The target is the RimO enzyme from Bartonella, a ribosomal protein S12 methylthiotransferase, which attaches a methylthio group to a ribosomal protein; the chain used here may be only one domain of it.

Target sequence: MAKQQKISTHLLKKKVGKRLQILIDESQGKIAKGLSQYDAPEIDGVVYISSRLPLRVGEFVIVKIERSDAYDLYGIAV

The binder is a nanobody, a single antibody domain that meets its target mainly through three loops, CDR1, CDR2 and CDR3. Its residues are numbered sequentially along the chain shown.

Starting binder sequence: QVQLQESGGGLVQAGGSLRLSCAASGSITSRNAMGWYRQAPGKQREFVAISLGRRIIYAGSVKGRFTISRDNAKNTVYLQMNSLEPEDTAVYYCNVPADELQYWGQGTQVTVSA

Predicted structure:
């Protein structure tokens, strides 16, 4: 677990500062969870998204990634 | 760079079933999302279901009635539609986001009569 977590942490950190197209998986209005496509294989994390406008499930939005942890990305819909 | 061809639409009575297919060709891999959207007359296109890797997401209005599945060897996505209702009447579109673009099929009409 520790070695795989270190690899995942490294891969996710590379996304910070980037703008990614994210599929909205769950939404509570202006806060949502989404899924990245075109990422490295076998990444099974989510993108937590905040937005100025409500987000809808099934929508693709551009998200600026602001931070990461061992499992997930965090960003703002732009 | 991606071509999509839908099939399987038609007329069915409420409570019936249909299975839609969408074959993709061109620059596509198993890592691309493939999904279904629909548009009823006078309404905006709405999300139905999408398959992305091992993740499957359904719109709430179809969850439990529709099943998306995928044959990666054929680059084909399917939508099994059960317990159809008149409100499911729409043109159903296949969608593949690839090459930083959204690719759409021409659509297949599904009509559900009361």

All structures and outcomes described here were computed, not measured in the laboratory.

The site on the target mixes greasy and charged ground. L20, L23, L35, F60 and I62 lie on strands and offer hydrophobic surface. Around them are polar Q21 and Q37, aromatic Y38, and a group of acids: D25, D39, E42, D44 and E59. In the starting model, the binder's CDR2 covered the greasy part, with I50 on L23 and F60, L52 on L35 and Q37, and I57 on L23 and D25. R55, also in CDR2, formed a salt bridge with D44. CDR1 contributed R31, which hydrogen-bonded to the backbone of D39 and rested on P41. CDR3 placed P97 against Q37 and F60, and Q102 against F60. From the framework, Y37 and F47 reached G58, and F47 also met V57.

The first design changed R to W at position 54 in CDR2 and A to P at position 98 in CDR3. The pair seemed binding-neutral in the prediction, so the starting binder remained the best design so far. Neither original residue had a steady contact. W54 settled on L35 and A40, and the backbone of P98 hydrogen-bonded to Q21. Meanwhile R55 exchanged its salt bridge with D44 for one with D25, and R31 left P41. The new contacts may simply have been offset by those lost.

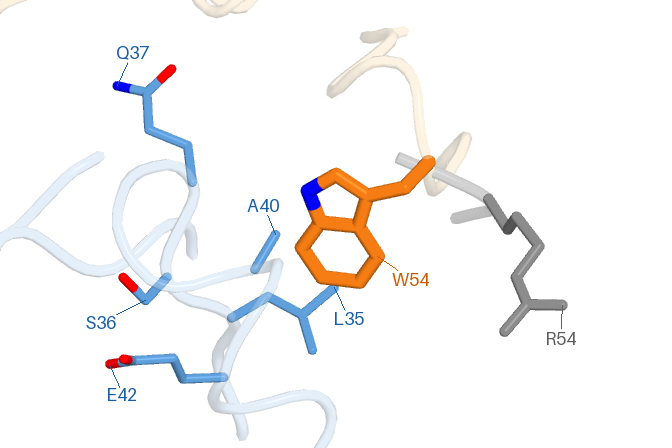
Close-up of R54W, with the old side chain in gray, the new one in orange and target residues, including L35, A40 and E42, in blue. Only one of the repeated predictions is pictured each time, with dashes for its possible hydrogen bonds; only those that persist from model to model count as bonds in the text.

The next design changed R to L at position 55 and P to S at position 97. In this model the two edits appeared to leave the binder worse at binding the target, and the starting binder was kept. R55 had paired with D44 and lain on L35; P97 had touched Q37 and F60. Leucine has no charge to offer D44, which probably mattered, but the model gave no reliable placement for either new residue, and the two effects cannot be separated.

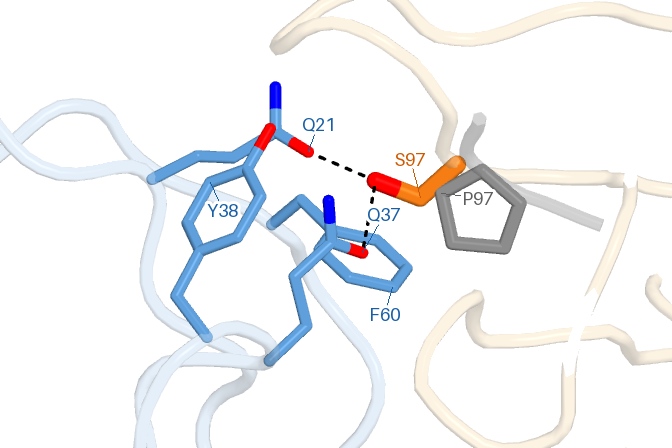
Close-up of P97S beside target residues Q21, Q37, Y38 and F60.

Another design changed N to D at position 32 in CDR1 and L to F at position 52 in CDR2. Carrying both, the binder was expected to attach less firmly, so the best design so far did not change. N32 had no steady contact, while L52 lay on L35 and Q37. An added negative charge near an acid-rich site is a plausible handicap, as is the bulkier ring at 52. With no dependable pose for the variant, neither can be confirmed.

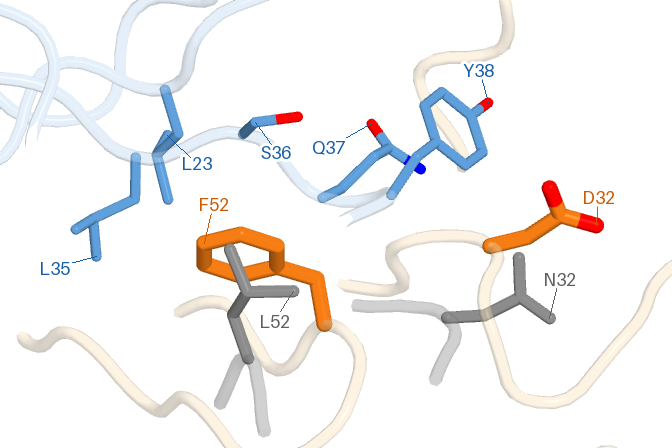
Close-up of L52F and N32D near target residues L23, L35, Q37 and Y38.

The following design changed R to Y at position 31 and A to V at position 98. The predicted consequence for complex formation was no difference, and the starting binder stayed in place. Y31 kept the contact with P41 but lost the hydrogen bond to the backbone of D39. V98 made only glancing contact with Q21, Q37 and Y38. Nearby, the backbone of D99 gained a hydrogen bond to Q21 and E100 reached I62, which may have made up for the loss.

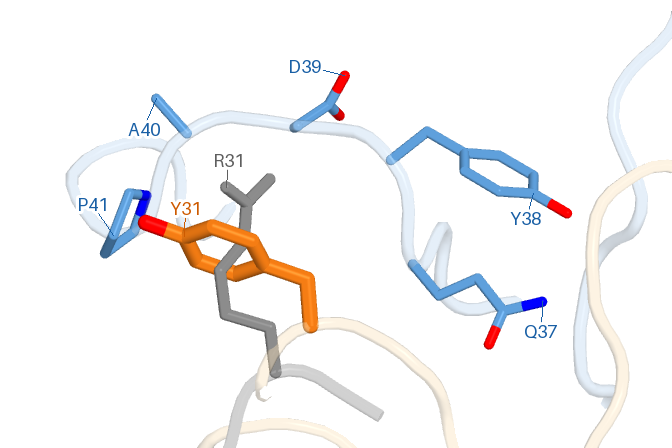
Close-up of R31Y beside target residues Y38, D39, A40 and P41.

Next, R became I at position 55 and P became L at position 97. Of the two, the better predicted binder was the best design so far, not the variant. Isoleucine, like leucine, cannot replace the charge that R55 presented to D44. At 97, leucine took the place of a proline that had touched Q37 and F60. The variant's pose was too uncertain to show what either new side chain did.

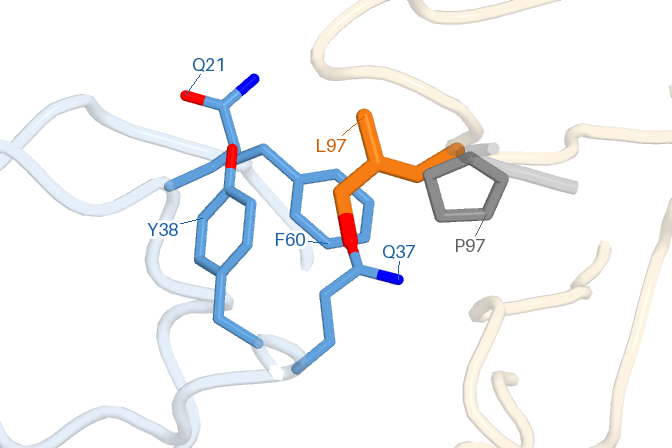
Close-up of P97L near target residues Q21, Q37, Y38 and F60.

The next design changed R to F at position 31 and A to I at position 98. The combination seemed binding-neutral by prediction, and the starting binder was carried on. F31 has no polar side-chain group, so the hydrogen bond to D39 went, leaving faint contact with Q37, Y38 and D39. I98 only grazed Q21. Again the backbone of D99 picked up a hydrogen bond to Q21, a possible compensation.

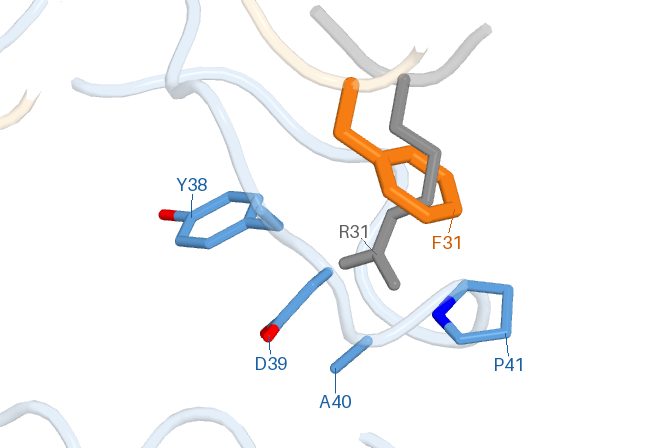
Close-up of R31F beside target residues Y38, D39, A40 and P41.

A further design changed N to M at position 32 and A to F at position 98. In this model the binder appeared worse at binding the target, and the best design so far stood. Neither original residue had held a steady contact, so no obvious interaction was forfeited. The large ring at 98 may have crowded CDR3, but the contacts do not settle the matter.

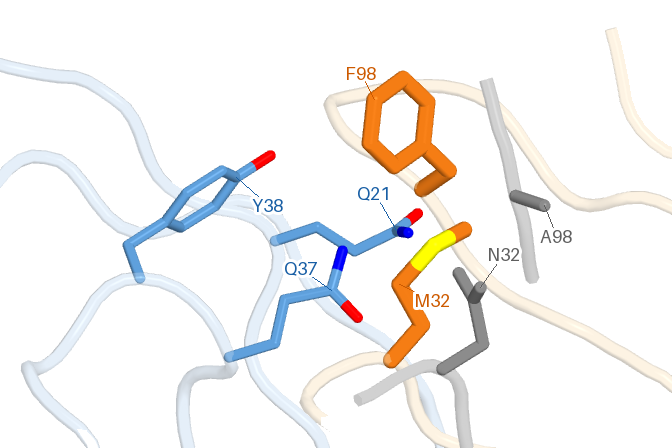
Close-up of A98F and N32M near target residues Q21, Q37 and Y38.

The next design combined four edits: I to M at position 50, R to V at position 55, N to W at position 95 and A to Y at position 98. With them, the binder was predicted to attach less firmly, and the starting binder was retained. I50 had lain on L23 and F60, R55 had paired with D44, and N95 had lightly touched F60. Losing the charge at 55 is one likely contributor among four edits, none of which could be placed with confidence.

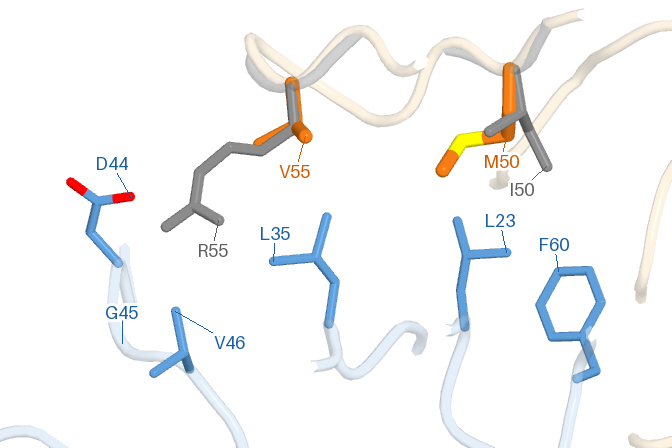
R55V and I50M, with the variant laid onto the earlier design's pose, near target residues L23, L35, D44 and F60.

Another design changed N to D at position 32 and R to G at position 55. The predicted consequence for complex formation was a loss, so the starting binder held its place. Glycine has no side chain with which to reach L35 or pair with D44, while D32 added negative charge. Either could have contributed, though the modelled pose was not firm enough to tell.

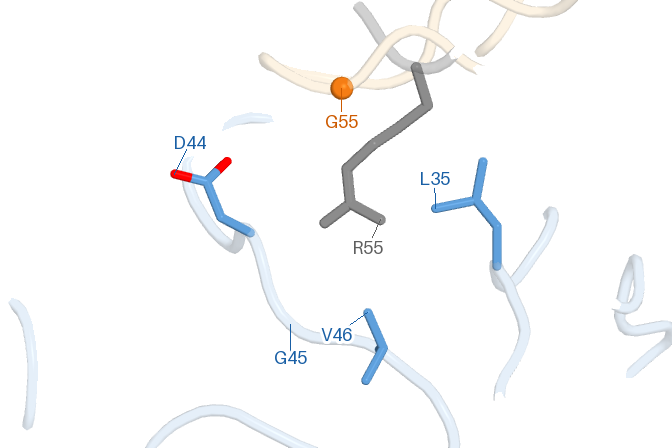
Close-up of R55G near target residues L35, D44, G45 and V46.

The next design changed A to T at position 33 and P to K at position 97. Of the two, the better predicted binder was the best design so far. A33 had brushed Q37, and P97 had met Q37 and F60. A long, charged lysine seems poorly suited to the greasy face of F60, but this remains an inference, since the variant lacked a trustworthy pose.

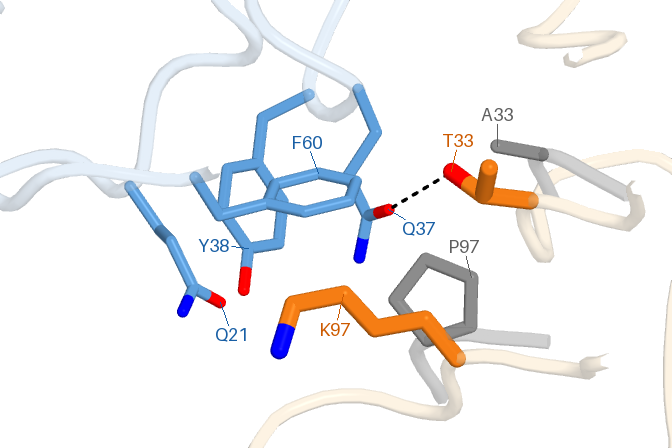
Close-up of P97K and A33T beside target residues Q21, Q37, Y38 and F60.

Next, L became I at position 52 and P became A at position 97. The pair seemed to help binding in the prediction, and this variant became the best design so far. I52 kept L35 and Q37 and added L23; A97 stayed on F60 but left Q37. Elsewhere A33 met F60, and E100 hydrogen-bonded to Y38 and to the backbone of Q21, while R31 left P41. The fuller contacts fit the gain, without showing which edit earned it.

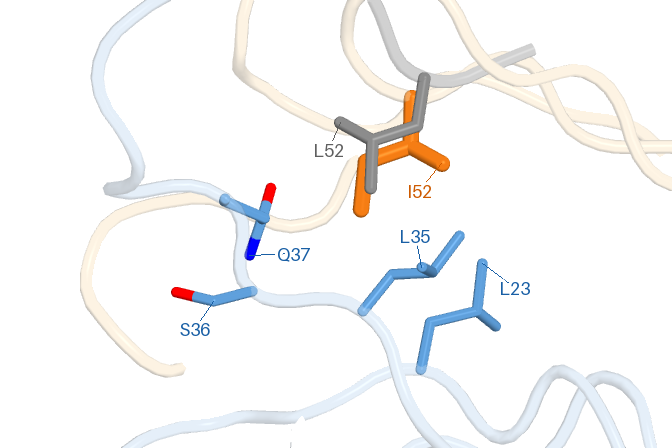
Close-up of L52I near target residues L23, L35, S36 and Q37.

Building on that binder, the next design changed N to D at position 95 and E to D at position 100. In this model it appeared no better or worse at binding the target, and neither edit was kept. D95 still only touched F60. D100 lost the hydrogen bonds to Q21 and Y38 but met I62, and the backbone of L101 gained a hydrogen bond to Q21. I50 let go of F60. Gains and losses may have balanced.

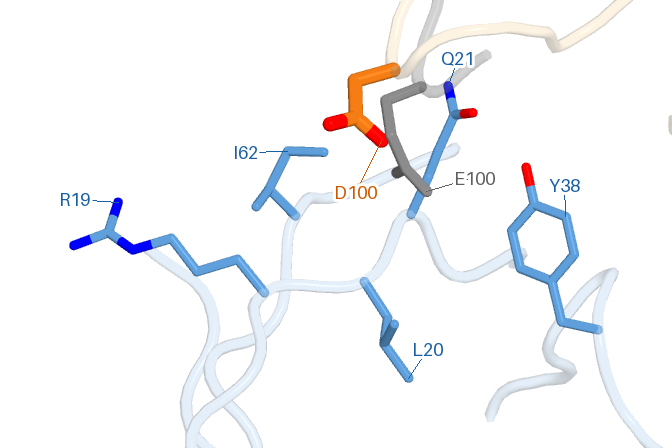
Close-up of E100D near target residues L20, Q21, Y38 and I62.

The next design changed A to M at position 98 and E to L at position 100. Carrying both, the binder was expected to attach more firmly, and it became the best design so far. M98 only skimmed Q21 and Q37. L100 gave up E100's hydrogen bonds and lay on L20, Q21 and I62, a sensible match of greasy side chain to greasy surface. The backbone of L101 also bonded to Q21, although I50 lost F60 and I57 lost D25.

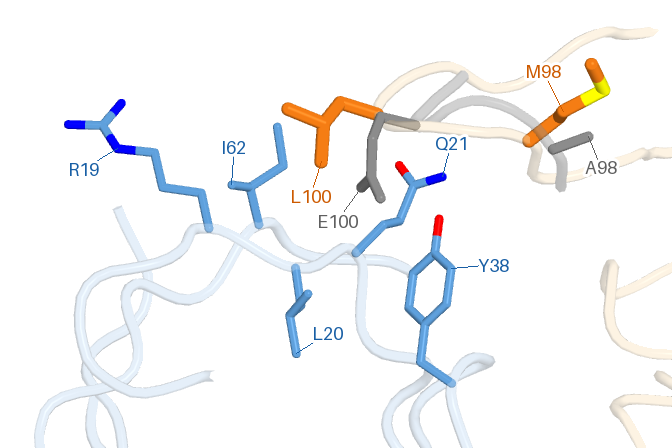
Close-up of E100L and A98M near target residues L20, Q21, Y38 and I62.

Another design changed N to Y at position 32 and D to N at position 99. The predicted consequence for complex formation was a loss, so the edits were dropped. Y32 merely touched Q37, as N32 had, and N99 merely touched Q21, as D99 had. I50 and I52 gained F60, while F47 lost V57 and I57 exchanged L23 for L35. These contacts do not explain the result.

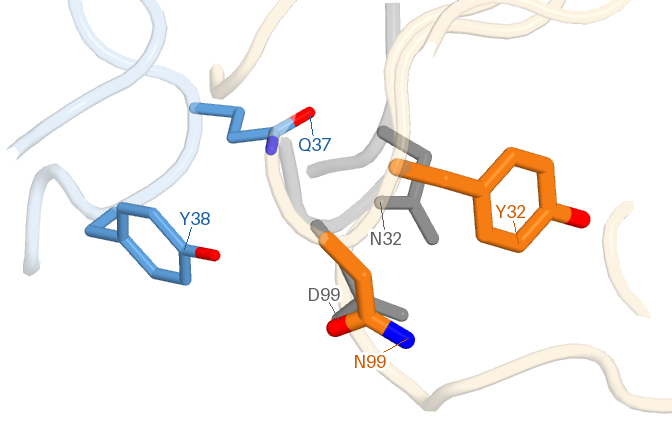
Close-up of D99N and N32Y beside target residues Q37 and Y38.

The next design changed I to F at position 57 and Y to I at position 58. Of the two, the better predicted binder was the best design so far. Yet F57 reached L23, D25 and L35, where I57 had met only L23, and position 58 had no steady contact before or after. The contacts alone would not have foretold this outcome.

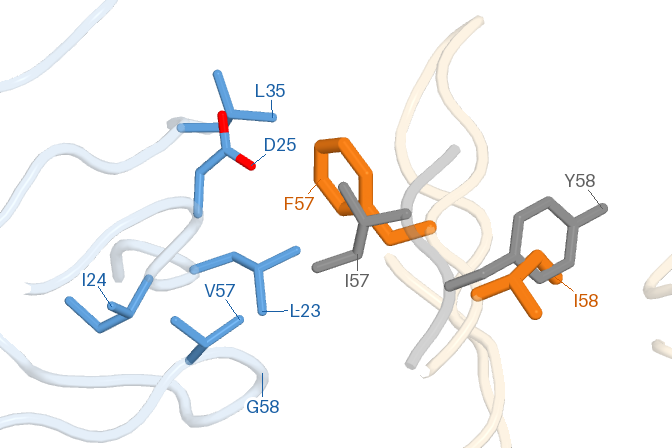
Close-up of I57F and Y58I near target residues L23, D25, L35 and G58.

The next design made four edits: T to S at position 29, N to Y at position 32, I to M at position 52 and I to F at position 57. Together they seemed to help binding in the prediction, and the variant became the best design so far. M52 kept L23, L35 and Q37 and added F60; F57 covered L23 and L35. Y32 touched Q37 and Y38 lightly, and S29 touched nothing steadily. R31 hydrogen-bonded to the backbone of Q37, and Q44 and R45 met R56. Broader hydrophobic cover is a likely reason, but credit belongs to the set.

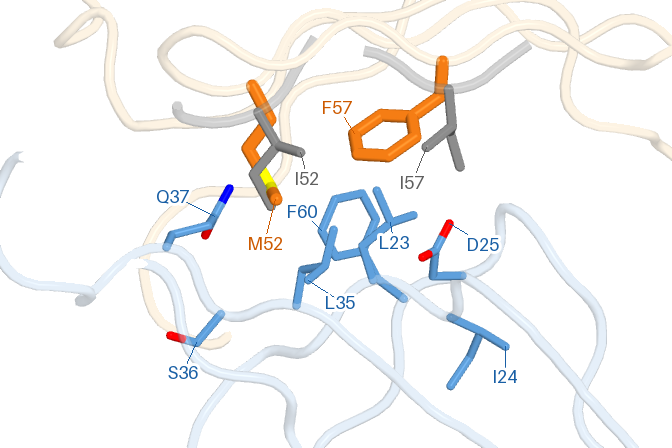
Close-up of I52M and I57F near target residues L23, L35, Q37 and F60.

No later design displaced this one, so it finished as the overall best, predicted to bind far better than the starting binder.

Final binder sequence: QVQLQESGGGLVQAGGSLRLSCAASGSISSRYAMGWYRQAPGKQREFVAISMGRRIFYAGSVKGRFTISRDNAKNTVYLQMNSLEPEDTAVYYCNVAMDLLQYWGQGTQVTVSA

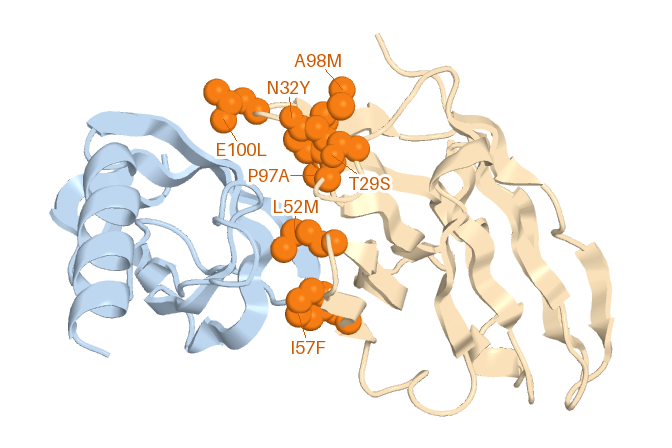
The whole final complex, with the target in pale blue, the binder in pale orange and the side chains that differ from the start as orange spheres.

What, then, does this target want from a binder? The predictions favor greasy side chains in CDR2 over L23, L35 and F60: isoleucine at 50, and isoleucine or, better still in company, methionine at 52. Phenylalanine at 57 appeared in one weaker design and in the best one, so its value depends on its partners or remains unsettled. They also favor keeping arginine at 55, opposite D44. All four uncharged replacements there came with predicted losses, though always alongside other edits.

In CDR3, the predictions favor small alanine at 97, against F60, and leucine at 100, over L20 and I62. Serine, leucine and lysine at 97 all appeared in weaker designs. Position 98 accepted proline, valine and isoleucine without predicted change, and methionine was part of a gain; the large rings of phenylalanine and tyrosine are better avoided. In CDR1, arginine at 31 suits the site but was not essential, since tyrosine and phenylalanine came out level. Aspartate at 32 is best avoided near so many acids, while tyrosine there went both ways. Because every design carried more than one edit, these are leanings to test singly, not settled rules.